Scientist: The target is the HIT domain of Arabidopsis thaliana FHIT, a bifunctional bis(5'-adenosyl)-triphosphatase/adenylylsulfatase.

Target sequence: SYAFGPYKIDPREVFYATPLSYAMVNLRPLLPAHVLVCPRRLVPRFTDLTADETSDLWLTAQKVGSKLETFHNASSLTLAIQDGPQAGQTVPHVHIHILPRKGGDFEK

Starting antibody Fv, numbered sequentially along each chain: VH: QVQLVQSGAEVKKPGASVKVSCKASGYIDAFLPINWMRQAPGQGLEWMGWILPVDGMTKYADKFQGRVTFTLDTSISTAYMELSRLRSDDTAVYYCARLKSKFSTELEYWGQGTLVTVSS VL: DVVMTQSPLSLPVTLGQPASISCRSSQSLLDSNGDNLLHWYLQKPGQSPQLLIYKASNRASGVPDRFSGSGSGTDFTLKISRVEAEDVGVYYCMQTIKAPVTFGQGTKLEIK

The predicted pose of the binder on its target:
């Protein structure tokens, strides 16, 4: 009962939800096991969120991010939205990527 | 829509390393992994793993763990695959490839391939 | 690892006649959305693989409708209703349900 754009999300990938938002982890082999935080409503663009949705989305991201940082023994987080096709949004549904960071992540 | 252009053929001796590049026309999507495959002469395709541009996260197939390194230079939209301690059975055409979108499950965009020959 | 087995490995076909290629997996490729994560590629001589069919039965953009895919779970089929000269090459099935991603051995289609 969770959707991401035109796709149905496997309930096993959703590990936290509020009335307005959900958090999921990708289990597919050709994608990283990243956490995404999404509004429950199919909202294509960030500016189309209501105030309540925006607040709930970011508070959910904050809570989930804190737990992920601890779980991965990380010391930092990157939280990012690709909003719109020119920013690389390939699925028209708002989503926050949450990435735990450790020392050396950018030394490639 | 997306073109992946790879570096030219290489000839190497056993024990050496090789670094193959894969340049995306346009941009590298930060959240779509660049995958690497190889194909030995007259053989099928073998998946080697991927690198994620946004944070450099990698996944390596167990067979190549410890010998392969994927890197990126996002400023020139280019991914690299380096294979070390080359053996004659590493002779193959190496391909980069990418998904169409975050929820696609198939590799739609492929580079033209890079022949690496390992001979003494 | 998920083992992908293709048959036949060599497929000589008369121009204009149908062709059929089978792919069997050692595990079900059906995901929780009801999608079969099995894809078909054609590698023409001297070229990189090109996507023909994704998720067992969906034609990729620009692929002629003489190509069709079917099957579910562990048994899959690619059909060409009327083989043309441009169809020559090696056909591969690929699964993306589990890492490592694996391919069939290939089926070499030739005009006899």
């Amino acid at each position: 009962s969770y959707a991401f754009g035109p796709y149905k999300i496997d309930p096993r990938e959703v590990f936290y939800a509020t009335p307005l938002s959900y958090a999921m982890v990708n289990l597919r082999p050709l994608l990283p096991a990243h956490v995404l935080v999404c509004p429950r409503r199919l909202v294509p663009r960030f500016t189309d969120l209501t105030a309540d949705e925006t607040s709930d989305l970011w508070l959910t991201a904050q809570k989930v991010g804190s737990k992920l940082e601890t779980f991965h023994n990380a010391s930092s987080l990157t939280l990012a939205i690709q909003d719109g096709p020119q920013a690389g949004q390939t699925v028209p549904h708002v989503h926050i990527h949450i990435l735990p960071r450790k020392g050396g992540d950018f030394e490639k | 829509q997306v073109q992946l252009v790879q570096s030219g053929a290489e000839v190497k001796k056993p024990g050496a390393s090789v670094k193959v590049s894969c340049k995306a026309s346009g941009y590298i999507d930060a959240f779509l992994p660049i995958n690497w495959m190889r194909q030995a002469p007259g053989q099928g395709l073998e998946w080697m793993g991927w690198i994620l541009p946004v944070d450099g996260m990698t996944k390596y197939a167990d067979k190549f763990q410890g010998r392969v390194t994927f890197t990126l230079d996002t400023s020139i939209s280019t991914a690299y695959m380096e294979l070390s301690r080359l053996r004659s059975d590493d002779t193959a055409v190496y391909y980069c490839a990418r998904l169409k979108s975050k929820f696609s499950t198939e590799l739609e965009y492929w580079g033209q391939g890079t022949l690496v020959t390992v001979s003494s | 690892d998920v083992v992908m087995t293709q048959s036949p490995l060599s497929l000589p076909v008369t121009l204009g006649q149908p062709a059929s290629i089978s792919c069997r997996s050692s595990q079900s490729l059906l995901d929780s959305n009801g999608d079969n994560l099995l894809h078909w590629y054609l590698q023409k001589p001297g070229q990189s693989p090109q996507l023909l069919i994704y998720k067992a039965s969906n034609r990729a953009s620009g692929v002629p409708d003489r190509f069709s895919g079917s099957g579910s779970g562990t048994d899959f089929t690619l059909k060409i209703s009327r083989v043309e000269a441009e169809d020559v090459g090696v056909y591969y099935c690929m699964q993306t349900i589990k890492a490592p991603v694996t391919f069939g051995q290939g089926t070499k289609l030739e005009i006899k």

Colleague: Nothing here is measured in a lab; every structure and outcome is a computed prediction.

Scientist: True or false: heavy-chain serine 101 to histidine with lysine 102 to asparagine weakens predicted binding.

Colleague: False; it barely shifts, so the starting design remains the incumbent. In CDR-H3, His101 hydrogen-bonds to target Tyr7, which serine only grazes. Asn102 trades lysine's contacts with target Gln82 and His97 for hydrogen bonds to Thr90 and His95. Gains and losses may cancel.

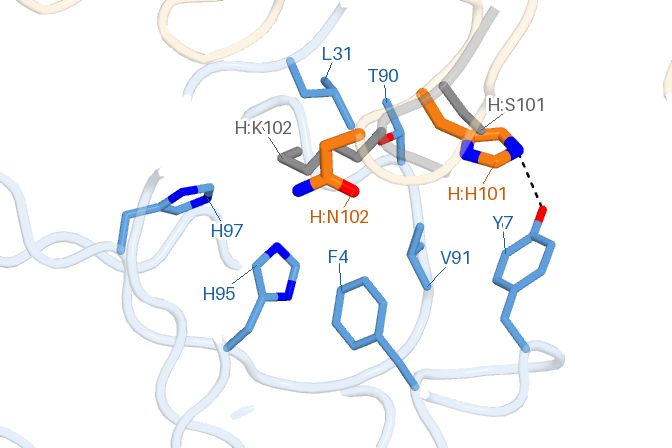
Heavy-chain serine 101 to histidine and lysine 102 to asparagine, with old side chains gray, new ones orange, and target residues, including Tyr7, Thr90 and His95, blue. Only one of the repeated predictions is pictured each time, with dashes for its possible hydrogen bonds; the discussion ignores those that don't recur across predictions.

Scientist: Say we change heavy-chain phenylalanine 31 to threonine. Gain, loss, or no real change?

Colleague: A predicted loss. This CDR-H1 ring rests against target Gln82 and His97, and threonine is probably too small to replace it. The variant cannot be placed reliably, so its contacts are unknown.

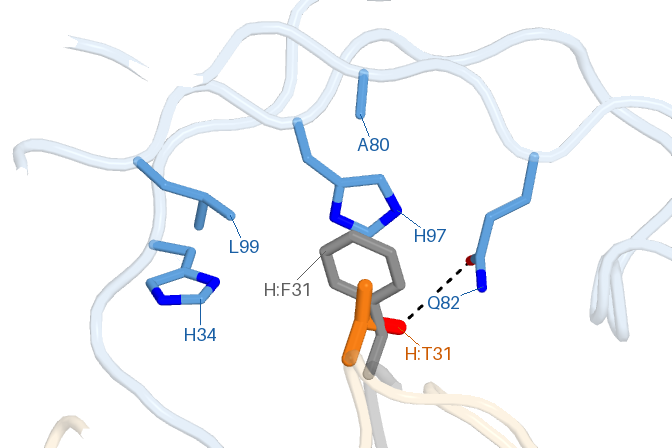
Heavy-chain phenylalanine 31 to threonine, with target His34, Gln82 and His97.

Scientist: What is the impact of heavy-chain alanine 30 to lysine?

Colleague: Predicted binding strength increases slightly, making this variant the incumbent. Either CDR-H1 residue only brushes target Gln82. Neighboring heavy-chain Asp29 gains contact with target Gly88, so the benefit may be indirect.

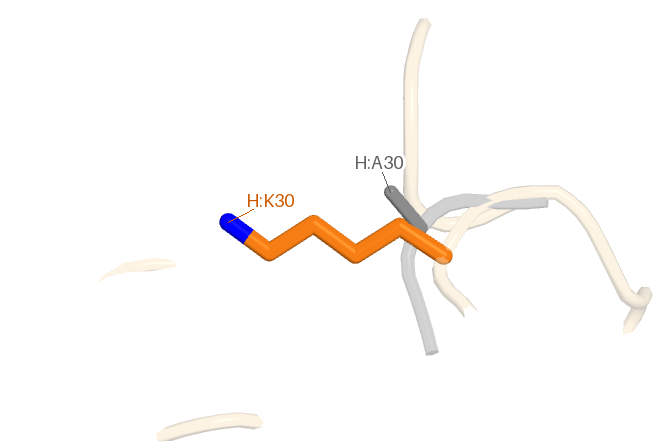
Heavy-chain alanine 30 to lysine, with no target residue close enough to draw.

Scientist: True or false: with heavy-chain aspartate 29 to histidine, predicted binding falls below the incumbent's.

Colleague: False; it is about as good, and Asp29 stays. Aspartate hydrogen-bonds to target Gln82 and Thr90, while histidine bonds to the Gly88 backbone. This target loop seems to accept either polar arrangement.

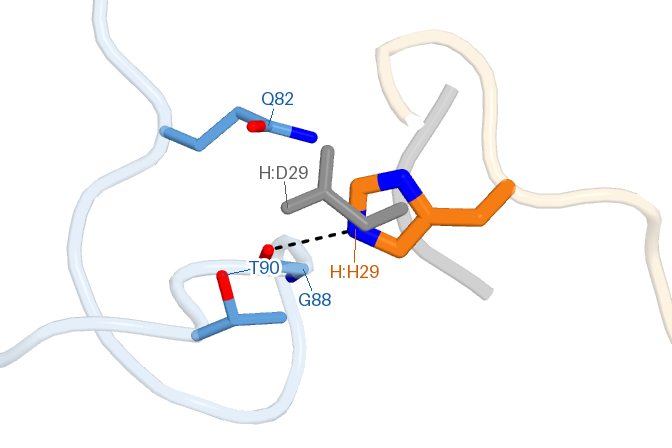
Heavy-chain aspartate 29 to histidine, with target Gln82, Gly88 and Thr90.

Scientist: True or false: heavy-chain lysine 102 to serine makes a weaker predicted binder.

Colleague: False; it is predicted to be stronger and becomes the incumbent. Serine keeps the backbone hydrogen bond to target Thr90 but gives up lysine's bonds to Gln82 and His97. The backbone of heavy-chain Lys30 now bonds to target Gln82. Lysine may be an awkward fit beside the target's histidines despite its extra contacts.

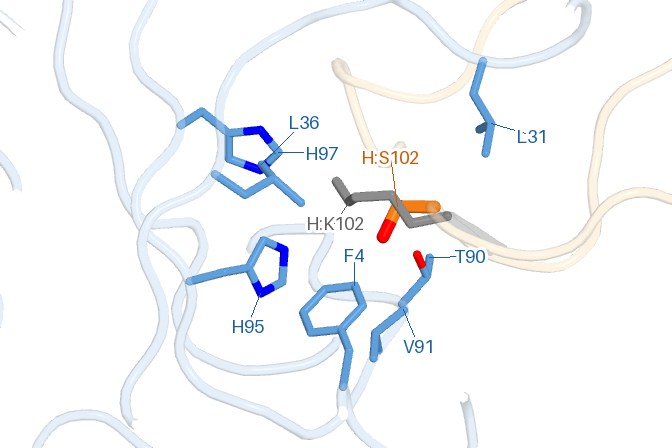
Heavy-chain lysine 102 to serine, with target Thr90, His95 and His97.

Scientist: Suppose we change light-chain aspartate 35 to asparagine. Gain, loss, or neither?

Colleague: A large predicted loss. Neither CDR-L1 residue touches the target consistently, so direct contacts don't explain it. Heavy-chain Trp47 and Trp50 both lose contact with target Leu30, suggesting that removing the charge shifts how the antibody sits.

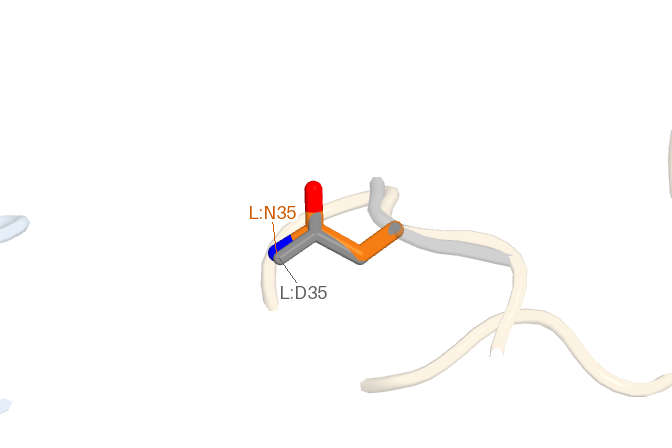
Light-chain aspartate 35 to asparagine, with the old binder laid onto the new pose and no target residue close enough to draw.

Scientist: Identify the impact of light-chain serine 32 to tyrosine with lysine 98 to phenylalanine.

Colleague: Predicted binding strength decreases. In CDR-L1, Ser32 hydrogen-bonds to target Asp10 and Arg12; tyrosine lies against both but bonds only to Arg12. Position 98, in CDR-L3, skims target Pro29 either way. Neither edit can be blamed alone.

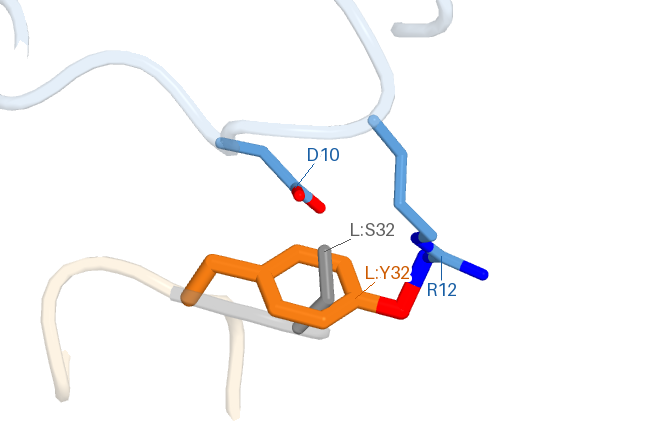
Light-chain serine 32 to tyrosine, with target Asp10 and Arg12.

Scientist: True or false: with light-chain leucine 37 to tyrosine, the antibody no longer matches the incumbent.

Colleague: True, it is predicted to bind less well. Leucine hardly reaches target Arg28, whereas tyrosine presses against it and forms a hydrogen bond. However, light-chain Asp31, also in CDR-L1, loses its salt bridge to that arginine, which may be the more valuable interaction.

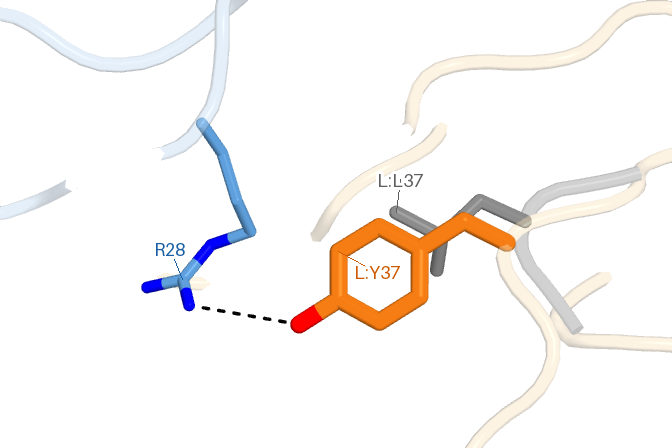
Light-chain leucine 37 to tyrosine, with target Arg28.

Scientist: True or false: heavy-chain serine 102 to methionine with threonine 105 to valine weakens predicted binding.

Colleague: False; it hardly moves, and the incumbent stays. Met102 keeps the backbone bond to target Thr90 and adds hydrophobic contact with Phe4 and Leu31. Heavy-chain Val105 sits more closely against target Arg28 than threonine does. Small size therefore seems inessential at 102, though the paired edit could mask a cost.

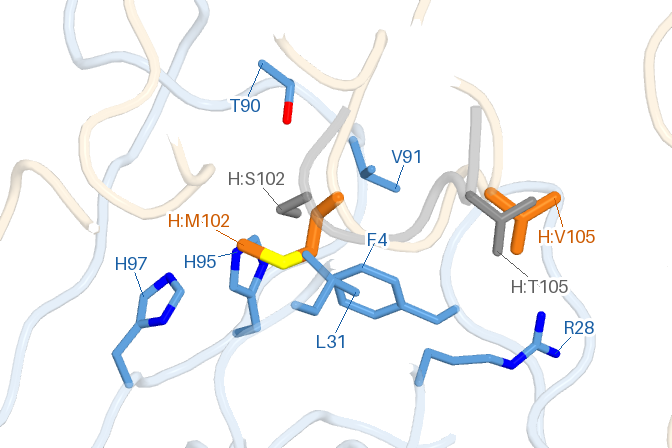
Heavy-chain serine 102 to methionine and threonine 105 to valine, with target Phe4, Arg28, Leu31 and Thr90.

Scientist: Say we introduce heavy-chain phenylalanine 103 to isoleucine. Gain, loss, or no real change?

Colleague: A loss in predicted binding. This CDR-H3 ring nestles among target Phe4, Tyr7, Ile9, Met24 and Asn26. Isoleucine keeps Phe4 and Tyr7 but exchanges the rest for Pro6, Val91 and a backbone bond to Arg28. The patch appears to prefer a broad aromatic ring over a branched aliphatic group.

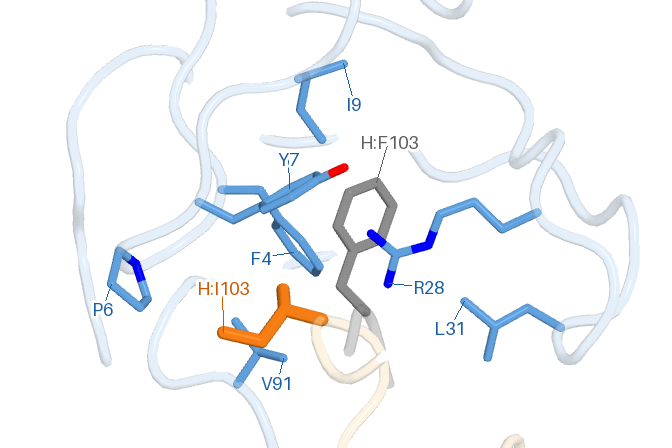
Heavy-chain phenylalanine 103 to isoleucine, with target Phe4, Pro6, Tyr7 and Ile9.

Scientist: How does heavy-chain lysine 100 to leucine affect binding?

Colleague: Its predicted strength decreases. Both CDR-H3 residues only graze target Thr90. Elsewhere, heavy-chain Asp55 loses its hydrogen bond to target His34, and light-chain Asn33 its bond to the target Lys8 backbone, so the cost is probably indirect.

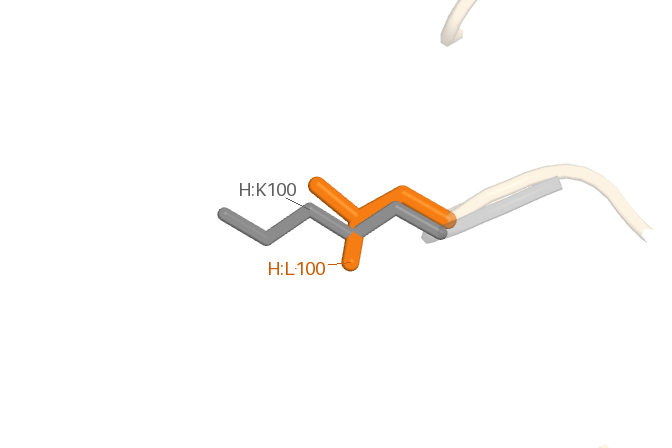
Heavy-chain lysine 100 to leucine, with no target residue close enough to draw.

Scientist: True or false: with heavy-chain aspartate 29 to tyrosine and leucine 52 to phenylalanine, the variant falls short of the incumbent.

Colleague: True, it is predicted to bind far less well. Tyr29 still touches target Gly88 and Thr90 but lacks aspartate's hydrogen bonds to Gln82 and Thr90. In CDR-H2, Phe52 meets target Pro32 and His34, as leucine does. The lost bonds are a plausible cause, but added bulk at either position could contribute.

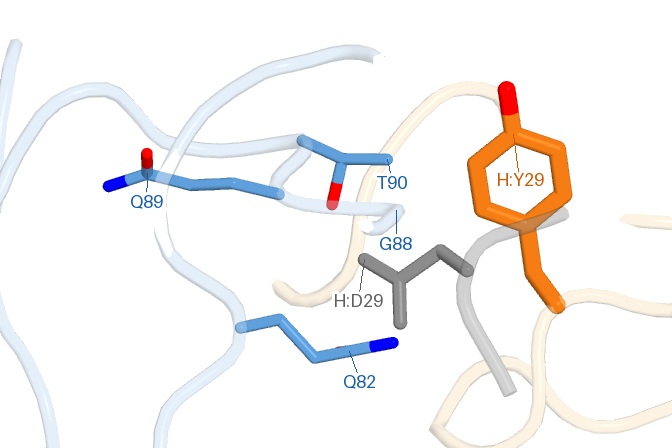
Heavy-chain aspartate 29 to tyrosine, with target Gln82, Gly88, Gln89 and Thr90.

Scientist: True or false: light-chain isoleucine 97 to leucine weakens predicted binding.

Colleague: True, slightly. Either CDR-L3 residue makes only glancing contact with target Pro29, offering no local explanation. Farther away, heavy-chain Leu52 and Asp55 lose their contacts with target His34.

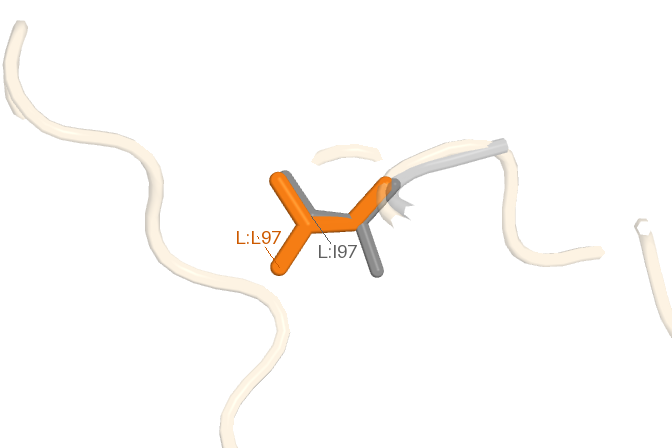
Light-chain isoleucine 97 to leucine, with no target residue close enough to draw.

Scientist: Suppose we combine heavy-chain methionine 57 to leucine and serine 101 to asparagine. Gain, loss, or neither?

Colleague: A slight predicted gain, giving a new incumbent. Asn101 keeps serine's hydrogen bond to target Tyr7 and contact with Thr90, and also reaches Val91. In CDR-H2, Leu57 loses methionine's faint contacts with target Pro32 and His34, while heavy-chain Asp55 trades its bond to His34 for a salt bridge with target Arg101. Either edit could be responsible.

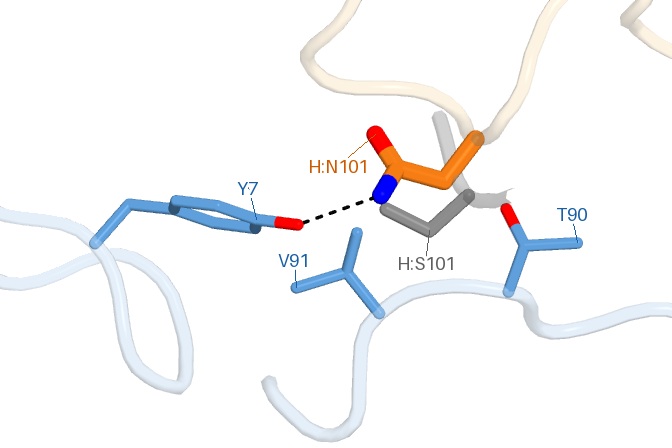
Heavy-chain serine 101 to asparagine, with target Tyr7, Thr90 and Val91.

Scientist: Which design is best overall?

Colleague: That one, carrying heavy-chain alanine 30 to lysine, methionine 57 to leucine, serine 101 to asparagine and lysine 102 to serine. It is predicted to be far better than the start, with moderate confidence in its interface.

Its sequence: VH: QVQLVQSGAEVKKPGASVKVSCKASGYIDKFLPINWMRQAPGQGLEWMGWILPVDGLTKYADKFQGRVTFTLDTSISTAYMELSRLRSDDTAVYYCARLKNSFSTELEYWGQGTLVTVSS VL: DVVMTQSPLSLPVTLGQPASISCRSSQSLLDSNGDNLLHWYLQKPGQSPQLLIYKASNRASGVPDRFSGSGSGTDFTLKISRVEAEDVGVYYCMQTIKAPVTFGQGTKLEIK

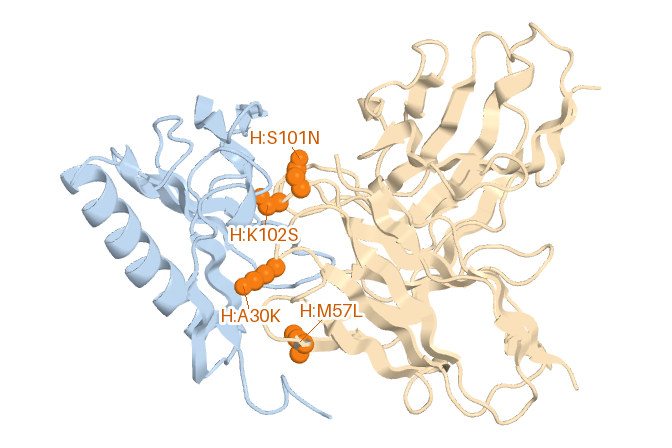
The whole final complex, with the target pale blue, the binder pale orange and side chains that differ from the start as orange spheres.

Scientist: So what does this target want from a binder?

Colleague: The predictions favor aromatic anchors on the heavy chain: Phe31 against target Gln82 and His97, and Phe103 against target Phe4, Tyr7 and Ile9. Around them, they favor polar heavy-chain residues: a hydrogen-bonding partner at 29 for the target's Gln82 to Thr90 stretch, one at 101 for target Tyr7, and serine over lysine at 102, whose backbone holds target Thr90. Heavy-chain Asp55 and light-chain Asp31 supply negative charges for target Arg101 and Arg28, respectively.

They argue against shrinking either anchor, against tyrosine at light-chain 37, and against the bulky aromatic pairs at heavy-chain 29 and 52 or light-chain 32 and 98. They also favor keeping light-chain Asp35 and heavy-chain Lys100, which seem to matter despite little direct contact with the target.